# Editing a nanobody against the enamine deaminase RidA

The target is the enamine deaminase RidA from Actinomycetes.

Target sequence: MLVAKINERLSDIPGVAPGFGYAHAVTTSNGLAFVSGQIAVDADGNLVGANDLAAQTRQALTNLQNVLHALGADWTDLVKLTWFVTDTSGLQDLRDVRDEFLRPALGDQPNPASSLVQVAGLFRPEFLVEVEAVVAVGESGR

Starting nanobody, numbered sequentially along the chain: QVQLQESGGGLVQAGGSLRLSCAASGNIRSFRWVGWYRQAPGKEREFVAAIYSKGGTNYADSVKGRFTISRDNAKNTVYLQMNSLKPEDTAVYYCASDPFKYWGQGTQVTVSS

Folding the sequences together gives this model.
Amino acid sequence: MLVAKINERLSDIPGVAPGFGYAHAVTTSNGLAFVSGQIAVDADGNLVGANDLAAQTRQALTNLQNVLHALGADWTDLVKLTWFVTDTSGLQDLRDVRDEFLRPALGDQPNPASSLVQVAGLFRPEFLVEVEAVVAVGESGR
Amino acid sequence: QVQLQESGGGLVQAGGSLRLSCAASGNIRSFRWVGWYRQAPGKEREFVAAIYSKGGTNYADSVKGRFTISRDNAKNTVYLQMNSLKPEDTAVYYCASDPFKYWGQGTQVTVSS
Repeated sequence: MLVAKINERLSDIPGVAPGFGYAHAVTTSNGLAFVSGQIAVDADGNLVGANDLAAQTRQALTNLQNVLHALGADWTDLVKLTWFVTDTSGLQDLRDVRDEFLRPALGDQPNPASSLVQVAGLFRPEFLVEVEAVVAVGESGR
Repeated sequence: QVQLQESGGGLVQAGGSLRLSCAASGNIRSFRWVGWYRQAPGKEREFVAAIYSKGGTNYADSVKGRFTISRDNAKNTVYLQMNSLKPEDTAVYYCASDPFKYWGQGTQVTVSS
């Protein structure tokens, strides 16, 4: 019988702007990590890709990649992605960028579980996309 | 407990090079990442570069193309090769690791104009 407990709270991630009062990832003792929603800011907290869904998606996924690496994980360890967008028109741009990150890492493996929802707004009105993740973590880097 | 120790700082003319070392007392492969941060007087600490256990490196935009991070697992050491140094690179450089539980003491880099 497993009793899930909080293992680590990772607030500072190399190359990712610090969160405002939240951890970028929380790991549990049963091998899952929960990654906070990533938005289109660079390491200094500046918006990347004003009015450009593809550019914002690329920056958000770059931030997610940095969080995964800081956890000792990579794209093959993704369990689920959840996407929040402010506008569902033009989603093919988001999907194309997603595949730029996932296909090289996954090869022929299926994508992780995925949800995408339209929301009324994100943290600030200039953000078009946010992505959060659930990740499998552990000592096995093999 | 793992300890990190920086070395290789010093005074160098603009345009010059230095190589910083971060030696670990434990197995460096057990770290999910090893990174370099720097802090200039009166400024906040900023990210410089990281090398990850699952592969890959990451660099701050201000150092891309000039700095290279590398790892020698046999020596339990991470290196930061700093080329084309500028006065703006003057700072105390800190080695850090996962998840910021381990920090070195810092090594001073001073770049004269």

All structures and outcomes here are computed predictions, unverified by measurement.

## Variant 1: Y52H

Y52H replaces the binder's Tyr52, in CDR2, with a smaller, more polar ring. The starting design has no reliable placement on the target, so its residues have no assignable contacts. Y52H is predicted to weaken binding. The variant is also unplaced, and the starting design remains the running best.

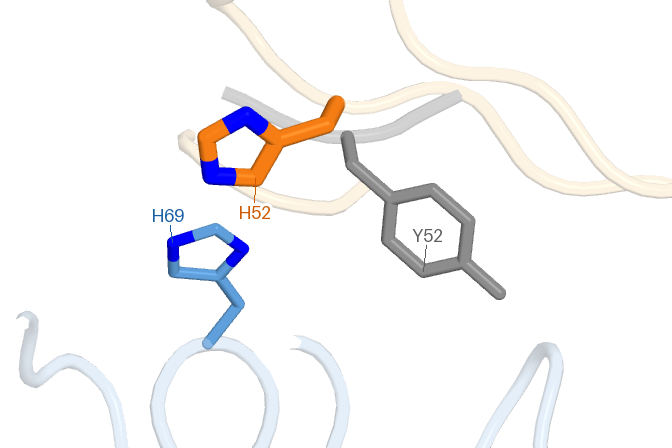
Y52H near target His69, with the old binder laid onto the new pose, the old side chain gray, the new one orange and target residues blue. Here and below, any dashes link polar atoms that lie close in one sampled model; the text counts only contacts that most of the models share.

## Variant 2: Y52P

Y52P puts proline at the same position. Within this binding loop, it is predicted to disfavor binding to the target. Proline restricts the backbone, but with no dependable pose, that explanation is only a guess.

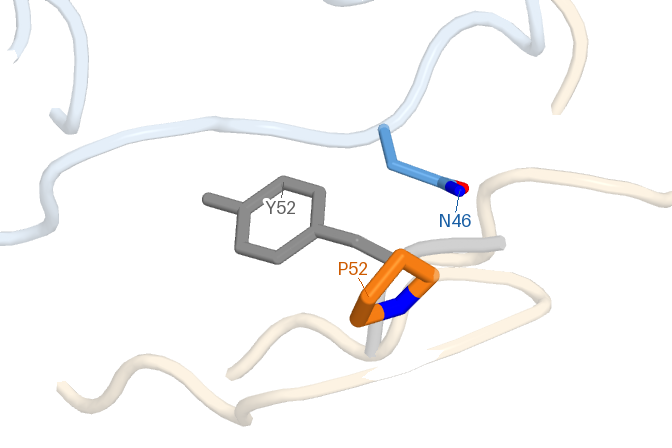
Y52P near target Asn46, with the old binder laid onto the new pose.

## Variant 3: Y52W

Y52W enlarges the aromatic ring. Of the running best and the Y52W variant, the better predicted binder is the running best. The pose remains uncertain, so contacts cannot explain the difference.

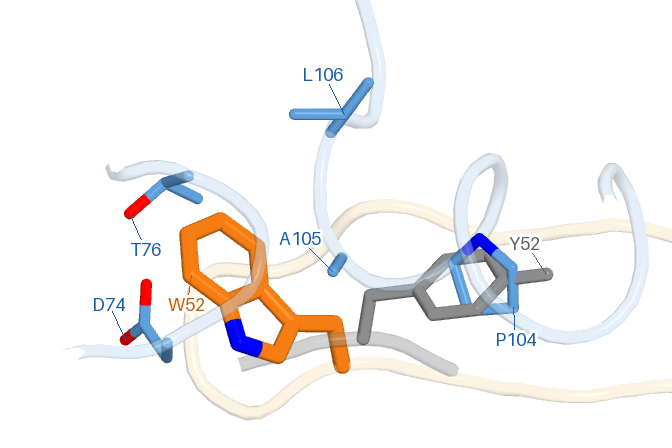
Y52W near target Asp74, Thr76 and Pro104 to Leu106, with the old binder laid onto the new pose.

## Variant 4: S53N and K101G

S53N swaps a hydroxyl for an amide in CDR2, and K101G removes a positive side chain from CDR3. Neither old residue has known partners. Computed for the pair: weaker binding to the target. No clear pose emerges, and the two effects cannot be separated.

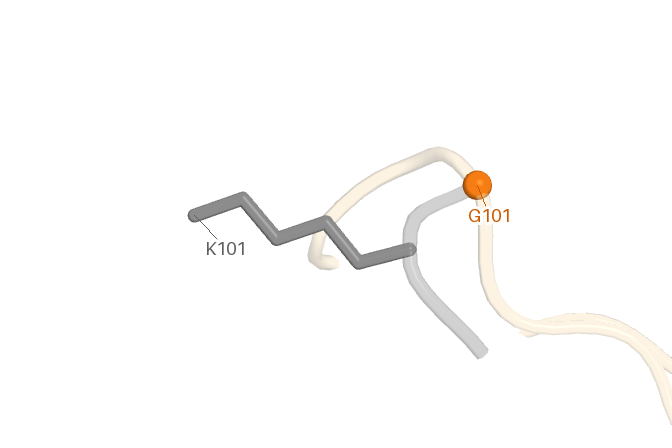
K101G, with the old binder laid onto the new pose and no target residue close enough to draw.

## Variant 5: R32K

R32K keeps the positive charge of the binder's Arg32, in CDR1, whose contacts are undefined. When introduced into this binder, it is predicted to impair binding. Lysine offers fewer hydrogen bond donors, though the placement is too doubtful to show whether that matters.

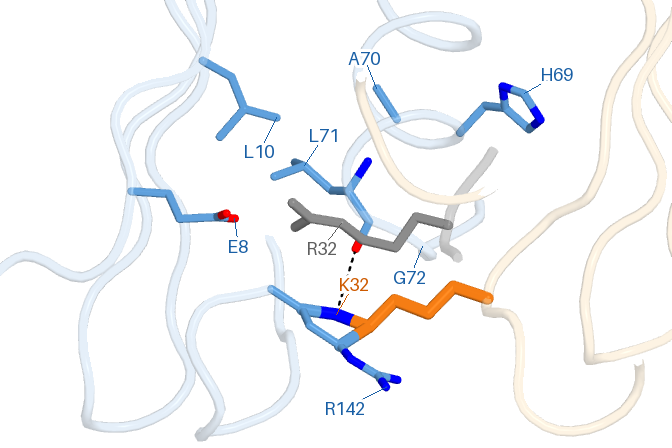
R32K with target Glu8, Leu10, His69 to Gly72 and Arg142.

## Variant 6: Y52N

Y52N exchanges the binder's Tyr52, still without known partners, for a short amide. Should it be adopted, the target is expected to be held more weakly. Again there is no settled interface to explain why, and the starting design stays.

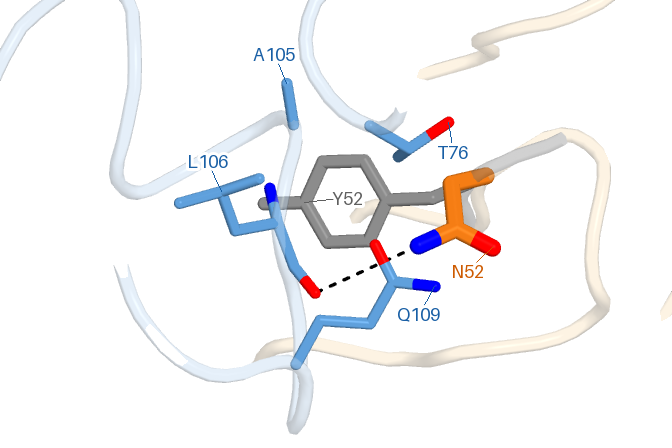
Y52N near target Thr76, Ala105, Leu106 and Gln109, with the old binder laid onto the new pose.

## Variant 7: S53T and G56F

S53T adds a methyl group and G56F a phenyl side chain, both at CDR2 positions with no established contacts. Together they are predicted to improve binding greatly, and this variant becomes the running best.

The binder now has a credible pose. Its Phe56 rests against the target's His69, in a helix, and Asp74, in the following loop, while its Thr53 only grazes target Gly72. The ring plausibly supplies packing surface that glycine lacks, but this pair cannot assign credit to either edit.

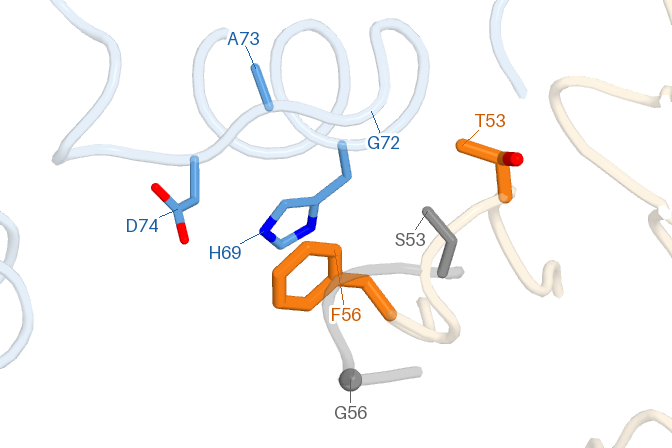
G56F and S53T with target His69, Gly72, Ala73 and Asp74.

## Variant 8: K54L

K54L alters the binder's Lys54, in CDR2, which lies against target Gly72 and hydrogen bonds to its backbone. In this binding region, the edit is predicted to strongly disfavor binding. The pose becomes unreliable. Leucine's side chain cannot donate a hydrogen bond, which suggests that this loop of the target needs a polar partner.

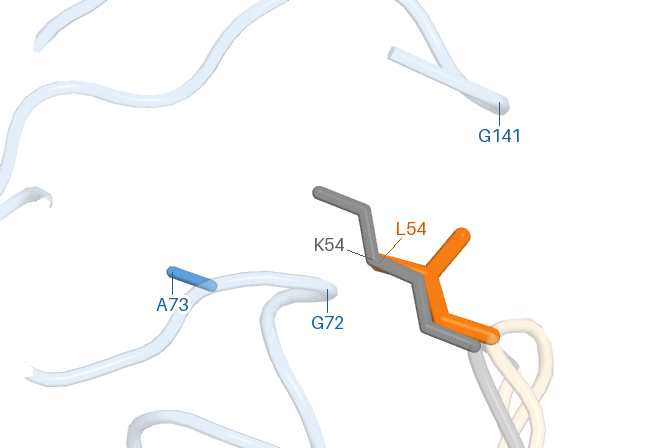
K54L with target Gly72, Ala73 and Gly141.

## Variant 9: R32Y and Y52E

R32Y replaces the binder's Arg32, which forms a salt bridge with target Glu8, touches Leu10, hydrogen bonds to the Ala70 backbone and sits near the like-charged Arg142. Y52E replaces the binder's Tyr52, which packs against target Pro14, His69 and Ala70 and hydrogen bonds to the Pro14 backbone.

Of the two designs, the running best is by far the better predicted binder. The variant has no trustworthy placement. Losing the charge pair, putting an acid in place of the ring, or both could be responsible.

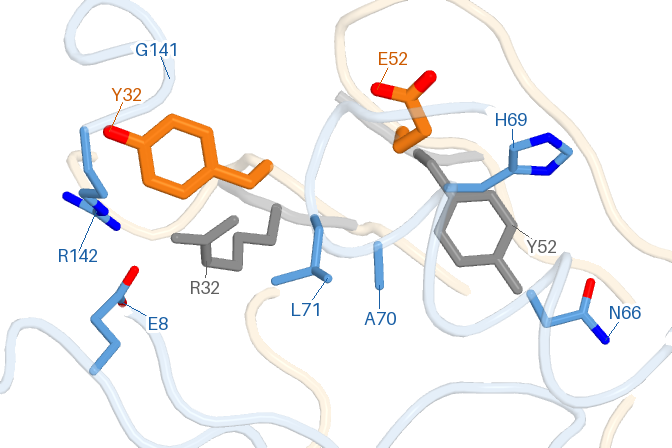
R32Y and Y52E, laid onto the earlier pose, near target Glu8, Asn66, His69 to Leu71, Gly141 and Arg142.

## Variant 10: Y52N and K54P

Y52N shortens the binder residue lying against target Pro14, His69 and Ala70, while K54P replaces the lysine bonded to target Gly72. Computed for these edits: much weaker binding, with no defined pose. Two backbone hydrogen bonds are at stake, and proline may distort CDR2, but the individual costs are unknown.

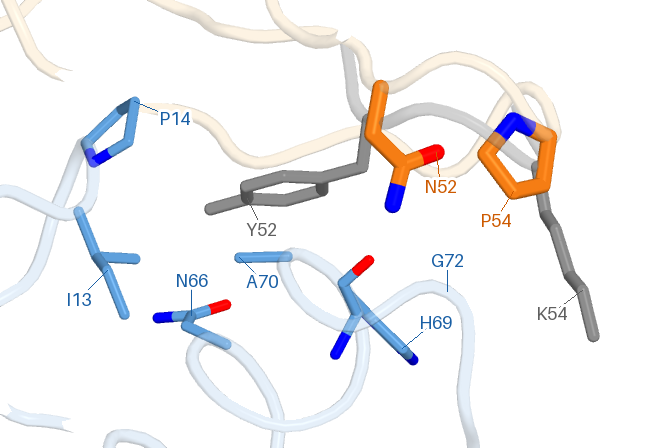
Y52N and K54P, laid onto the earlier pose, near target Ile13, Pro14, Asn66, His69, Ala70 and Gly72.

## Variant 11: W33I and F56H

W33I changes the binder's Trp33, in CDR1, which packs against target Pro14 and hydrogen bonds to the Asp12 backbone. F56H makes the ring beside target His69 and Asp74 smaller and more polar. When introduced together, they are predicted to impair binding severely. The placement is lost, possibly because isoleucine cannot make that hydrogen bond or because histidine packs less well.

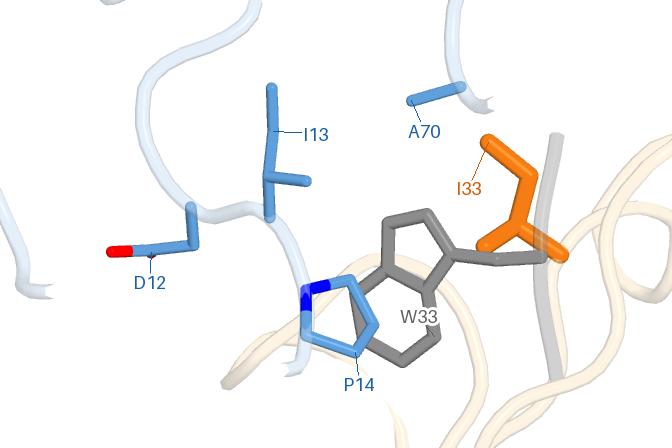
W33I, laid onto the earlier pose, near target Asp12, Ile13, Pro14 and Ala70.

## Variant 12: Y52D

Y52D puts a short acid in place of the binder's Tyr52, which spans target Pro14, His69 and Ala70. Should it be adopted, the predicted hold on the target will be far weaker. No reliable pose survives. This single edit isolates position 52: aspartate probably cannot bridge loop and helix, and its charge would be costly to bury against proline and alanine.

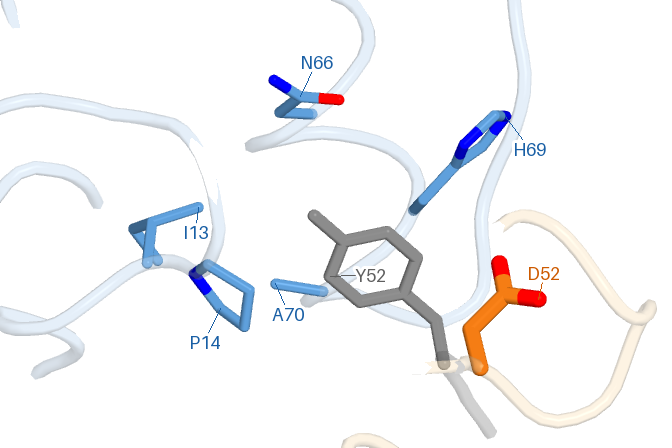
Y52D with target Ile13, Pro14, Asn66, His69 and Ala70.

## Variant 13: W33Y and F56R

W33Y places a smaller aromatic at the binder position touching target Asp12 and Pro14. F56R puts a flexible positive side chain beside target His69 and Asp74. The pair is predicted to weaken binding sharply and leaves the pose uncertain. Arginine could in principle pair with the aspartate, but any such benefit appears outweighed by one or both replacements. The design from variant 7 remains the running best.

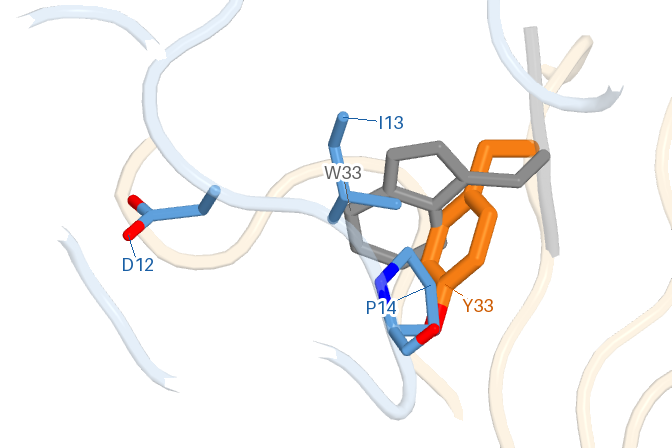
W33Y, laid onto the earlier pose, near target Asp12, Ile13 and Pro14.

## Variant 14: F56W

F56W enlarges the binder's ring against target His69 and Asp74. Within this binding region, it is predicted to favor binding, and it joins S53T in the running best.

The binder's Trp56 keeps both partners and also covers target Gly72 and Ala73. These small residues leave the backbone accessible, which probably suits a broad, flat indole. Elsewhere, the binder's Asp98 is no longer close to the like-charged target Glu8, which may also help.

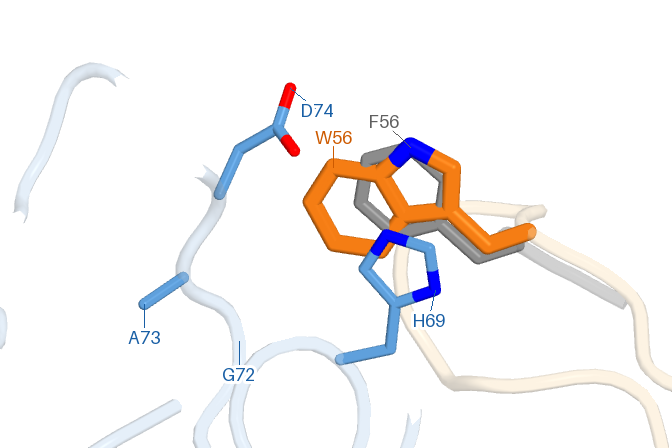
F56W with target His69, Gly72, Ala73 and Asp74.

## Variant 15: Y52W and F100H

Y52W enlarges the binder's ring against target Pro14, His69 and Ala70. F100H changes the binder's Phe100, in CDR3, which rests on target Asp12. Of the running best and this variant, the running best is predicted to bind far better.

Both new residues keep their packing and add hydrogen bonds, Trp52 to the target's His69 backbone and His100 to its Asp12. The binder's Ser30 and Arg32 lose hydrogen bonds to target Arg142 and Gly141, respectively, although Arg32 gains contact with Ala70 and escapes Arg142's like charge. These mixed changes do not explain so large a drop, and neither edit is isolated.

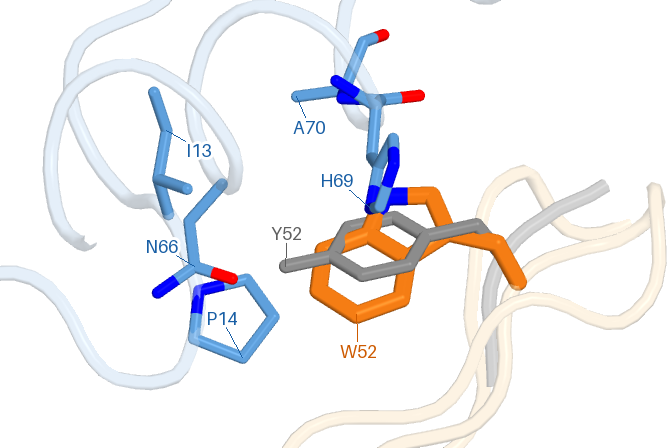
Y52W with target Ile13, Pro14, Asn66, His69 and Ala70.

## Variant 16: W33N

W33N puts a small amide in place of the binder's Trp33, which in the running best packs only against target Pro14. Computed for W33N: much tighter binding. It is carried forward with Thr53 and Trp56.

The binder's Asn33 touches target Pro14 and Ala70 and hydrogen bonds to the Ala70 backbone. The pose shifts and brings in the binder's framework: Tyr37 hydrogen bonds to the target's Gly15 backbone, and Phe47 meets target Ala43. In exchange, binder Glu46 approaches the like-charged target Asp44, binder Ser30 loses its bond to target Arg142, and binder Arg32 gives up target Leu10 and its bond to Ala70. A compact polar side chain probably lets the binder seat better while taking over the Ala70 hydrogen bond.

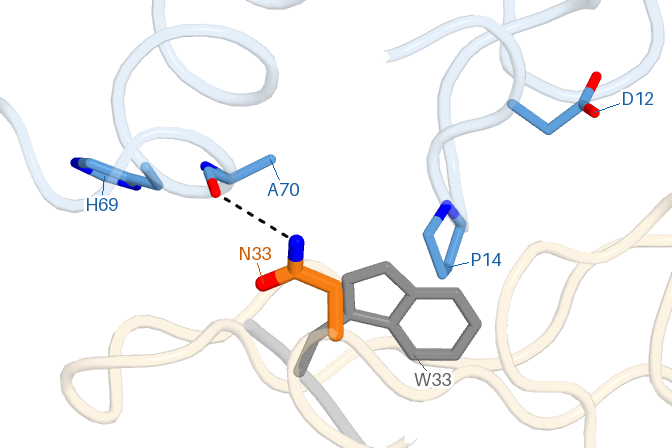
W33N with target Asp12, Pro14, His69 and Ala70.

## Variant 17: W56N

W56N makes the same exchange at the binder's Trp56, which covers target His69, Gly72, Ala73 and Asp74. When introduced into this binder, it is predicted to impair binding greatly. The pose is no longer dependable and the edit is dropped. Asparagine is likely too small to cover this patch, consistent with the gain from phenylalanine to tryptophan.

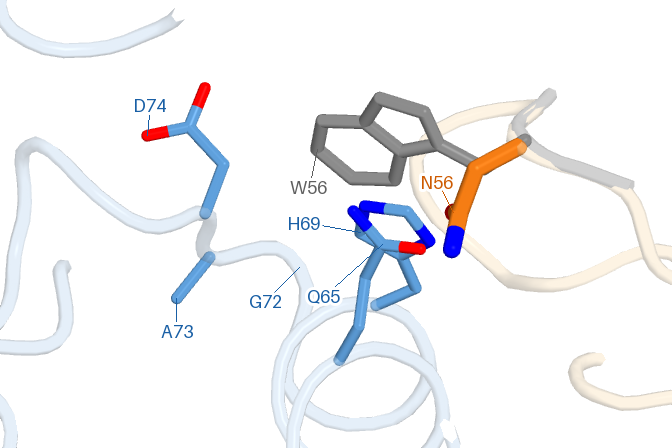
W56N, laid onto the earlier pose, near target Gln65, His69, Gly72, Ala73 and Asp74.

## Variant 18: G35A

G35A adds a methyl group to the binder's Gly35, in CDR1, which just brushes target Pro14. Should it be adopted, the target is expected to be held much more weakly.

The binder's Ala35 and Phe100 now both pack against that proline. However, binder Tyr37 loses its hydrogen bond to target Gly15, and binder Pro99 leaves target Asp12, although binder Asp98 also moves away from that like charge. The methyl probably acts as a wedge, displacing more useful contacts than it makes.

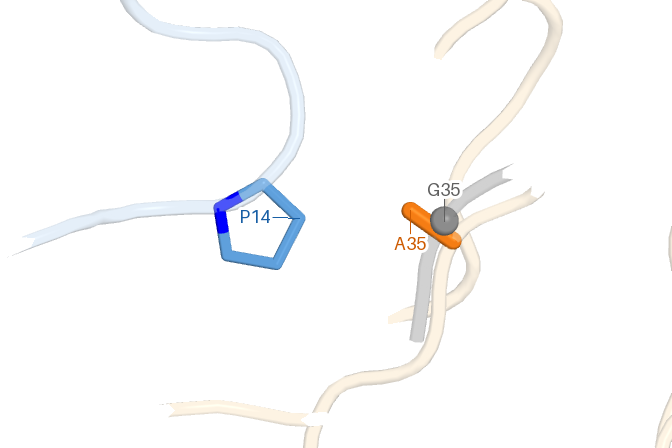
G35A with target Pro14.

## What this target wants from a binder

The best design overall is variant 16, carrying W33N, S53T and G56W. It has a confidently modelled interface and is predicted to bind far better than the start.

Final sequence: QVQLQESGGGLVQAGGSLRLSCAASGNIRSFRNVGWYRQAPGKEREFVAAIYTKGWTNYADSVKGRFTISRDNAKNTVYLQMNSLKPEDTAVYYCASDPFKYWGQGTQVTVSS

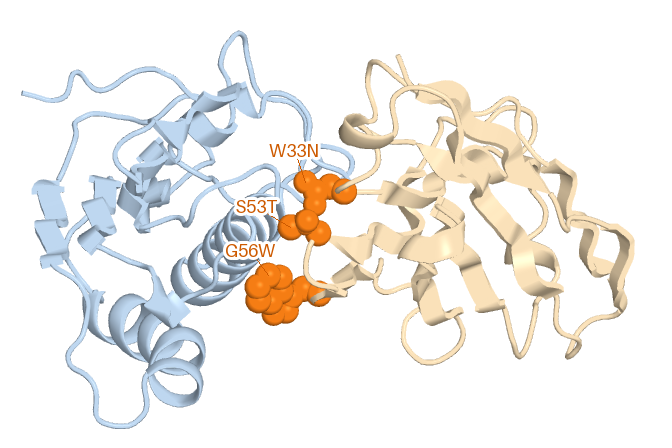
The final complex, with the target pale blue, the binder pale orange and side chains that differ from the start as orange spheres.

The predictions favor a binder that grips both the target's Asp12 to Gly15 loop and its Asn66 to Asp74 stretch of helix and loop. On the binder, they favor a broad aromatic at 56, a small amide at 33 and glycine at 35 to leave room for target Pro14. They also favor keeping Tyr52 to bridge loop and helix, and Lys54 to hydrogen bond to the target's Gly72 backbone. Thr53 is retained, but its own contribution is unknown.

Other modelled contacts are less well tested. Binder Arg32 pairs with target Glu8, binder Tyr37 and Asn58 hydrogen bond to target Gly15, and binder Phe47 meets target Ala43 and Asp44. In CDR3, Pro99 and Phe100 lie along the target loop from Asp12 to Pro18.

The predictions argue against an acid at binder position 52, a purely hydrophobic side chain at 54, a small polar one at 56 and added bulk at 35. They favor judging each edit by the fit of the whole interface, since a new local contact can accompany much weaker predicted binding.